Side-chain edits in a minibinder against a Streptomyces DUF5666 domain

The target is the DUF5666 domain-containing protein of Streptomyces sp. t39.

Target sequence: MAVVHLGHHQAPAVGTTIDRVHAGATVSATVTLRSIRPTHSGRAAGVVTALAGGKSTIVTFSADAYRRHARILTPGTRLIVRGQVTDIDRQRVLDVRAAVEVTV

Starting binder: MTQDEFADNVPRMTIRDLRRALRAAKRRRKIVRKYRRRVEESGGSEEEIREARDLDEESKNLYRMIKVGLKLMLGLIQ

Structure prediction before any mutation:
């Protein structure tokens, strides 16, 4: 009987689009909003998790972006977000410019 | 505290709560890093090493998340 070494034991971890791009890139991603709160000057921040098993990511909203999207920024909501990725103190942050709720 | 617990609780945390959590996460980060190094250096089993590395990564990620979260609340970054 032959011993089979299956490549799927070595399959790479699949990251989200947010985790896989260089800092500075603009991306769209499907996420779940875990939390959201105001921070300062009308701005807000929260935490999202990627649909495909990525790390938790901090999201930020300008005052205008937060105001525009406030009605859909409810914890537990699945969203498609678009924004610019940065790394701050080795923590990935997405500055969200647009968001839409996924209702499926 | 885990990343999931932090994510769920952060809306109700004061700045003082965040500073306290950051200090605790920093202390835990140092302890977990020493433990992971000890396991690697003592020749632990492959499973023991993997578990220690996972714990180390989790402690690192939590510390970083709290630190940036606090900076955002204080207006030190956007």
């Amino acid at each position: 009987m032959a011993v089979v070494h299956l490549g799927h034991h070595q399959a790479p971890a699949v990251g989200t689009t947010i985790d896989r791009v260089h800092a500075g890139a603009t991306v769209s991603a499907t996420v779940t909003l875990r939390s959201i709160r105001p921070t300062h000057s009308g701005r807000a921040a929260g935490v999202v998790t990627a649909l495909a098993g990525g790390k938790s990511t901090i999201v930020t909203f300008s005052a205008d972006a937060y105001r525009r999207h406030a009605r859909i920024l409810t914890p537990g909501t699945r969203l498609i977000v678009r924004g610019q990725v940065t790394d701050i103190d080795r923590q990935r942050v997405l500055d969200v410019r647009a968001a839409v709720e996924v209702t499926v | 505290m885990t990343q999931d617990e932090f994510a769920d609780n952060v809306p109700r945390m004061t700045i003082r709560d965040l500073r306290r959590a950051l200090r605790a996460a920093k202390r835990r980060r140092k302890i977990v890093r020493k433990y992971r190094r000890r396991v690697e250096e003592s020749g632990g089993s492959e499973e023991e090493i993997r578990e220690a590395r996972d714990l180390d990564e989790e402690s690192k990620n939590l510390y970083r998340m709290i630190k940036v979260g606090l900076k955002l609340m204080l207006g030190l970054i956007q």

All structures and effects on binding described here are computational predictions, not measurements.

The first mutant carries A7G in the binder's first helix, where alanine rests against target V47 and makes a backbone hydrogen bond to target S35. The model suggests that affinity is far lower than before, and it finds no reliable binding pose. Glycine probably costs both the methyl contact and some helix stability. The starting binder remains the working design.

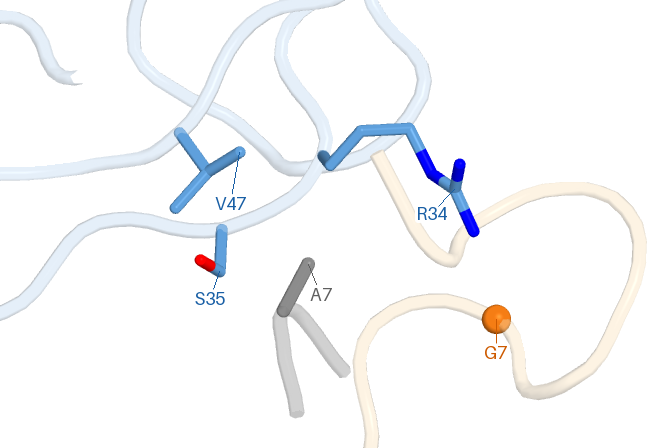
A7G beside target R34, S35 and V47, with the old side chain in gray, the new in orange and target residues in blue. These views use one predicted model apiece and draw its polar contacts as dashes; some don't hold up in repeat predictions, and the text doesn't count them.

The edit G75H replaces a binder loop glycine that only grazes target H40. Predicted binding suffers badly, and the complex becomes uncertain. So faint a contact explains little, though the loop may need glycine's backbone freedom.

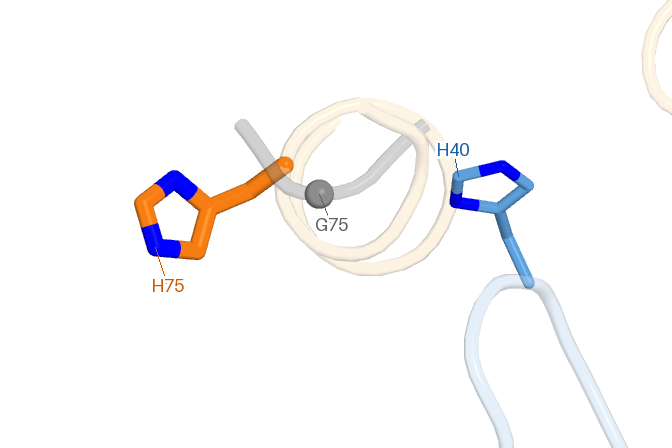
G75H beside target H40.

M65Y alters a methionine in the binder's third helix that lies against target V47, S56 and I58, with a backbone hydrogen bond to target Q91. The modelled interface is much less stable, with no dependable placement of the binder. A rigid aromatic ring may not fit where a flexible chain does.

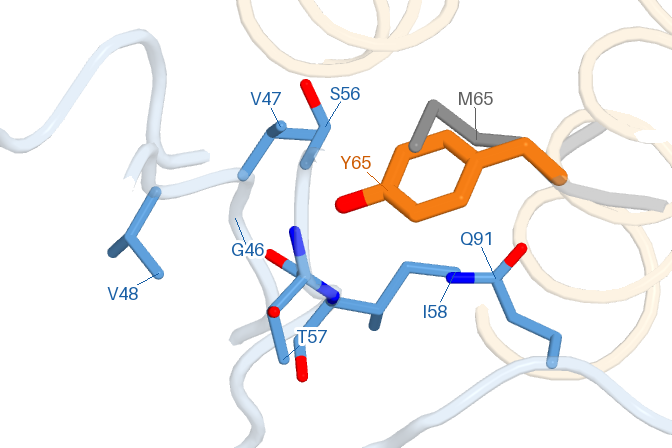
M65Y among target V47, S56, I58 and Q91.

K71R and L72S come together, replacing a lysine salt-bridged to target D89 and a leucine resting on target T60. Predicted recognition is poorer, and the pose is unresolved. Arginine keeps the charge while serine gives up nonpolar surface, but their effects cannot be separated.

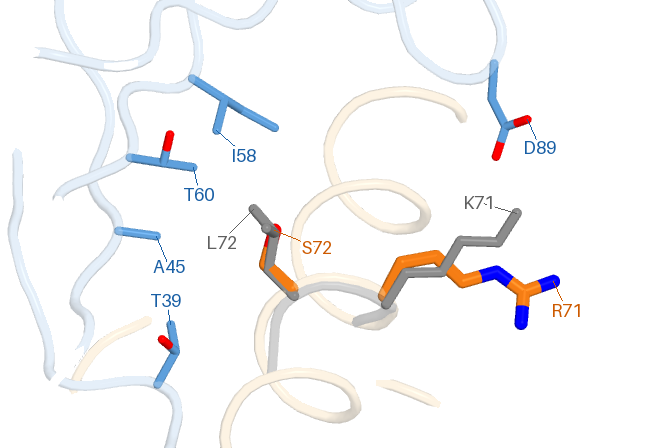
K71R and L72S near target T60 and D89.

K67F changes a third-helix lysine that just reaches target D89. The binder's predicted hold loosens greatly, leaving no trustworthy pose. The loss of a positive charge near the aspartate may be responsible.

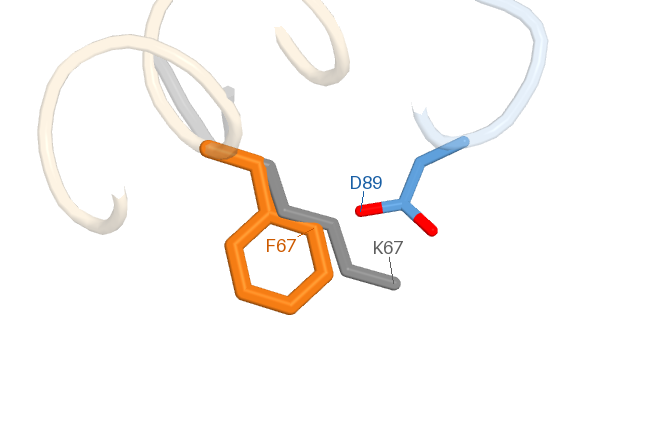
K67F beside target D89.

K67A shortens the same lysine at the edge of target D89. Computed binding is diminished, though less severely, and the pose is again doubtful. Since both large and small neutral replacements fare worse, the charge probably matters more than the light contact implies.

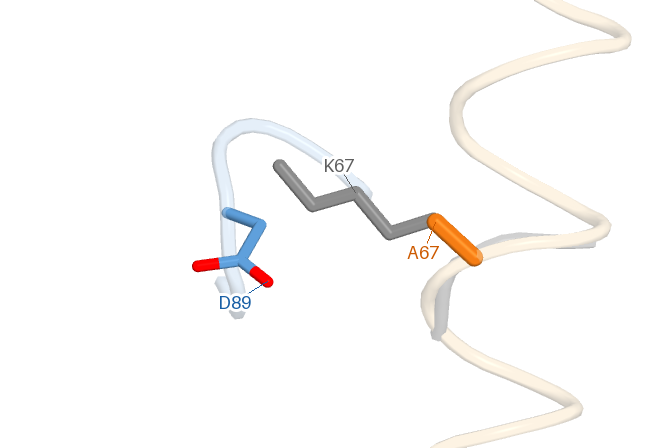
K67A beside target D89.

A7Q puts a longer, polar side chain in place of the alanine next to target S35 and V47. The model suggests far lower affinity and cannot settle on a complex. Together with the glycine result, this points to a tight space suited to a methyl group.

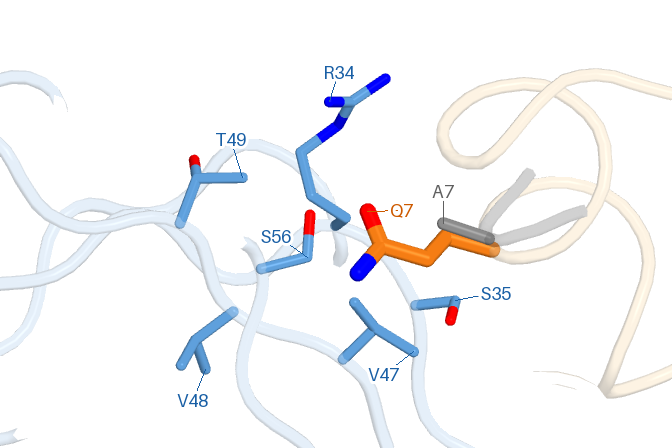
A7Q near target R34, S35 and V47.

The next mutant combines M65N with V68T. The methionine covers target V47, S56 and I58, and the valine meets target I58, I88 and Q91. Predicted binding suffers severely, with no convincing pose. Both edits bring polar groups to a largely nonpolar patch, a likely cost that cannot be assigned to either alone.

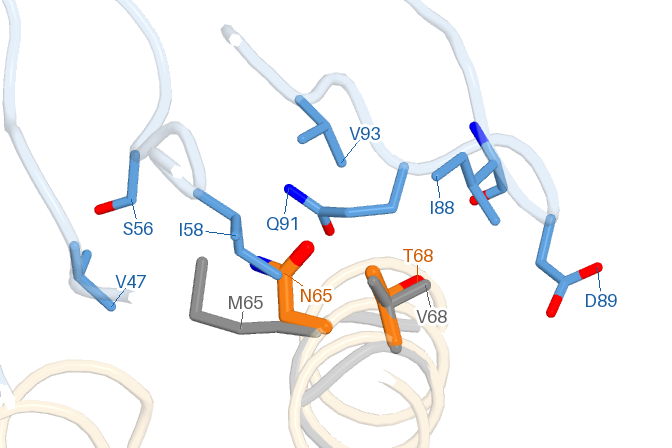
M65N and V68T facing target V47, I58, I88 and Q91.

D4W and A7T replace the binder aspartate that forms a salt bridge with target R34 and the alanine on target V47. The interface is predicted to be much less stable, and its geometry is uncertain. A branched threonine may crowd position 7, although the tryptophan could also contribute. The working design is still the starting binder.

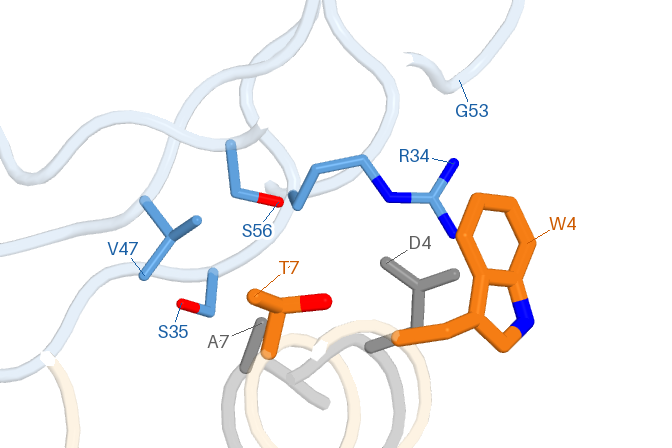
D4W and A7T near target R34, S35 and V47.

N61H changes a third-helix asparagine in marginal contact with target K55 and Q91. Predicted recognition is better, and the mutant becomes the working design. The histidine lies against target K55 and hydrogen-bonds to target Q91 and the backbone of target S56. Binder Q3 also gains a bond to that backbone, and binder R64 and K71 settle against target Q91 and D89, respectively, while binder M65 loses its bond to Q91. The imidazole ring seems to suit this polar edge by offering both a flat surface and hydrogen-bonding groups.

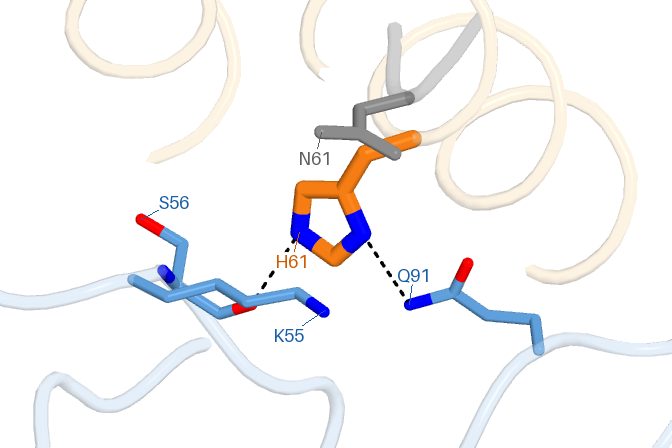
N61H with target K55, S56 and Q91.

G69A and I77V alter a third-helix glycine that skims target I58 and a loop isoleucine resting on target I88. The predicted hold tightens, and both edits are carried forward. Each new residue keeps essentially the old contact. Elsewhere, binder K67 closes on target D89 to form a salt bridge, and binder R64 no longer presses against the similarly charged target R90. Alanine may steady the helix, but neither edit is tested alone.

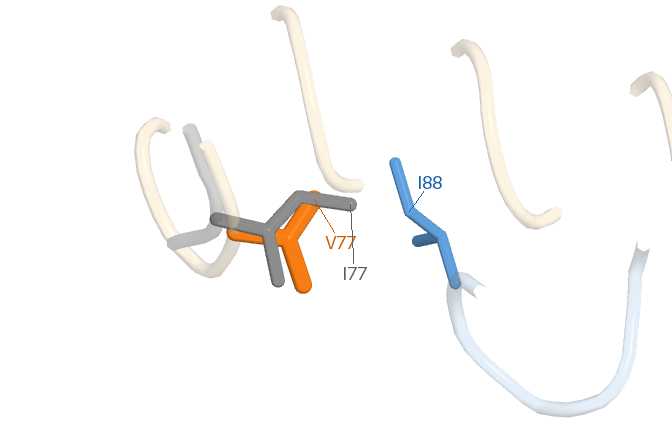
I77V beside target I88.

R36K replaces an arginine in the binder's second helix that has no persistent contact with the target. Computed binding is roughly preserved, and the working design keeps its arginine. The lysine makes no lasting contact either, consistent with a conservative exchange away from the interface.

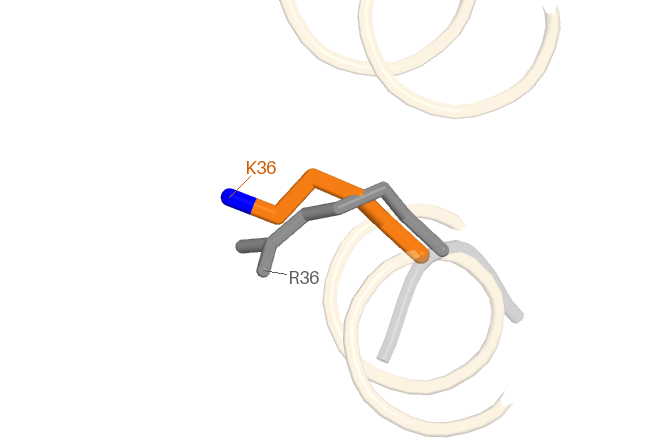
R36K, with no target residue close enough to be drawn.

R12L and L72T change a first-helix arginine that brushes target R37 and the leucine on target T60. The model suggests far lower affinity and gives no reliable pose, so both edits are dropped. Both mutants with a small polar residue at binder position 72 fare worse, which hints that leucine's bulk matters, but each includes a second edit.

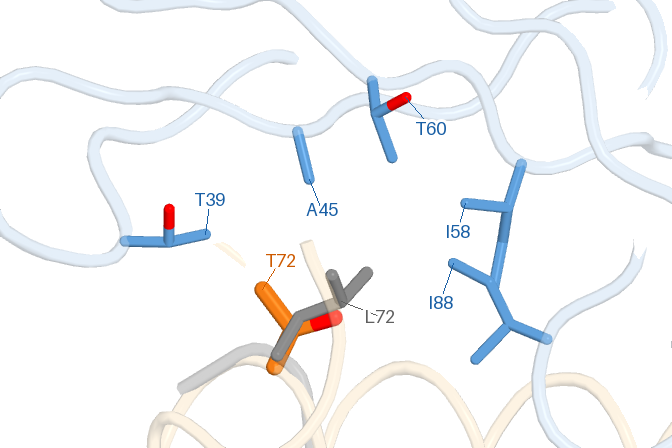
L72T near target T39, A45, I58 and T60.

V10F enlarges a first-helix valine whose contribution is a backbone hydrogen bond to target R37. Predicted binding improves, and the edit joins the working design. Phenylalanine keeps that bond and spreads over target R37, A45 and I58, apparently filling space that valine cannot reach. The third helix adjusts its contacts: binder R64 gains a backbone bond to target Q91 as binder H61 loses its own bond there, binder M65 trades target I58 for T57, and binder V68 reaches target V93.

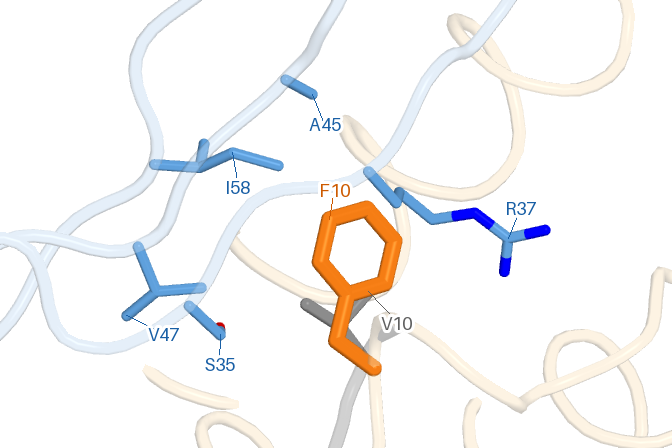
V10F among target S35, R37, A45, V47 and I58.

D4Y and P11W replace the aspartate paired with target R34 and a proline that rests on target S35 and shares a backbone hydrogen bond with target R37. The modelled interface is more stable, and both edits are kept. The tyrosine gives up the salt bridge, instead lying on target T49 and hydrogen-bonding to the backbone of target G54, while the tryptophan retains the proline's contacts. Binder F10 leaves target I58 for S35, G46 and V47, and the recent contacts of binder R64 with the Q91 backbone bond and of binder M65 with target T57 lapse. The first helix may now sit better along the target's strands, though neither edit can take sole credit. The salt bridge at position 4 appears dispensable in this setting.

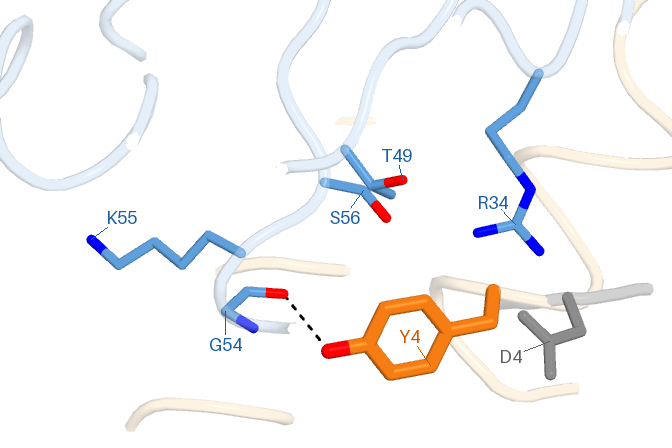
D4Y near target R34, T49 and G54.

F6Y and A7R change a phenylalanine lightly touching target V47 and I58 and the alanine that now lies against target R34 and V47, still backbone-bonded to target S35. Predicted recognition is far poorer, and the working design stands. The arginine keeps the alanine's contacts but brings its positive charge close to target R34, and the tyrosine grazes only target V47. Binder Y4 loses its hold on target T49 and G54, and binder Q3 loses a hydrogen bond to target S56. Crowding and repulsion at position 7 may displace the start of the helix, although F6Y could share the blame.

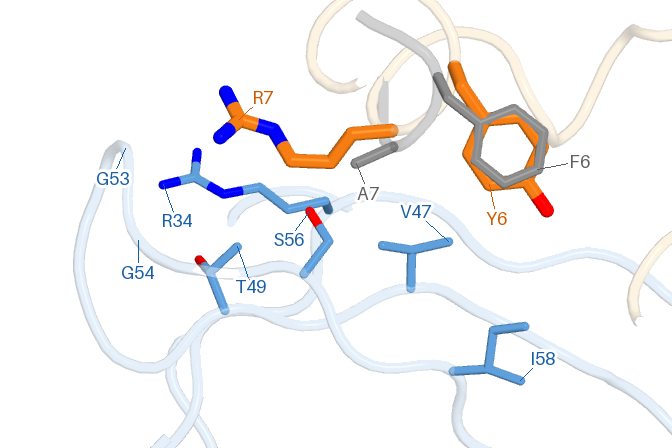
F6Y and A7R near target R34, V47, T49 and I58.

The best design overall carries D4Y, V10F, P11W, N61H, G69A and I77V. It is predicted to bind far better than the starting binder, with a confidently modelled interface.

Final binder: MTQYEFADNFWRMTIRDLRRALRAAKRRRKIVRKYRRRVEESGGSEEEIREARDLDEESKHLYRMIKVALKLMLGLVQ

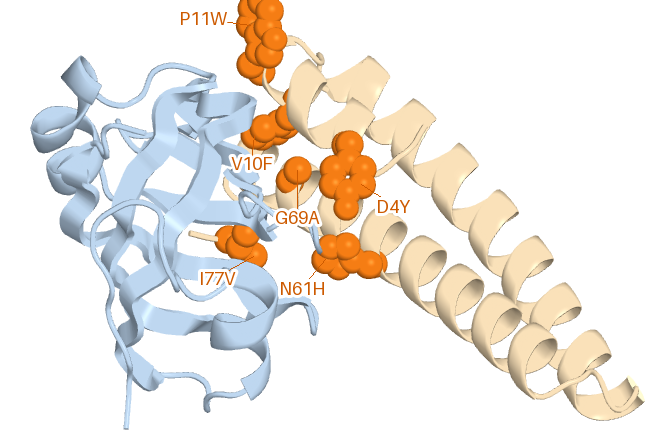
The final complex, with the target in pale blue, the binder in pale orange and side chains that differ from the start as orange spheres.

The predictions favor a binder that covers the target's exposed strands with its first and third helices. At the first helix and the loop after it, binder positions 7, 10, 11 and 13 make backbone hydrogen bonds with target S35 and R37, and binder D8 pairs with target R34. Position 7 favors alanine, with every mutant that shrinks or enlarges it faring far worse. Position 10 rewards an aromatic ring over target A45 to V47, and tyrosine at 4 and tryptophan at 11 are favored as a pair.

In the third helix, the predictions favor histidine at 61 beside target K55, S56 and Q91, and lysines at 67 and 71 beside target D89. They also favor nonpolar side chains at the center: binder M65 on target I58, binder V68 and the loop residue V77 on target I88, and binder L72 on target T60. The edits to avoid are tyrosine at 65, a neutral residue at 67 and histidine in place of the loop glycine at 75. On the weaker evidence of paired edits, small polar residues at 65, 68 and 72 and a positive charge at 7, next to target R34, are also best avoided.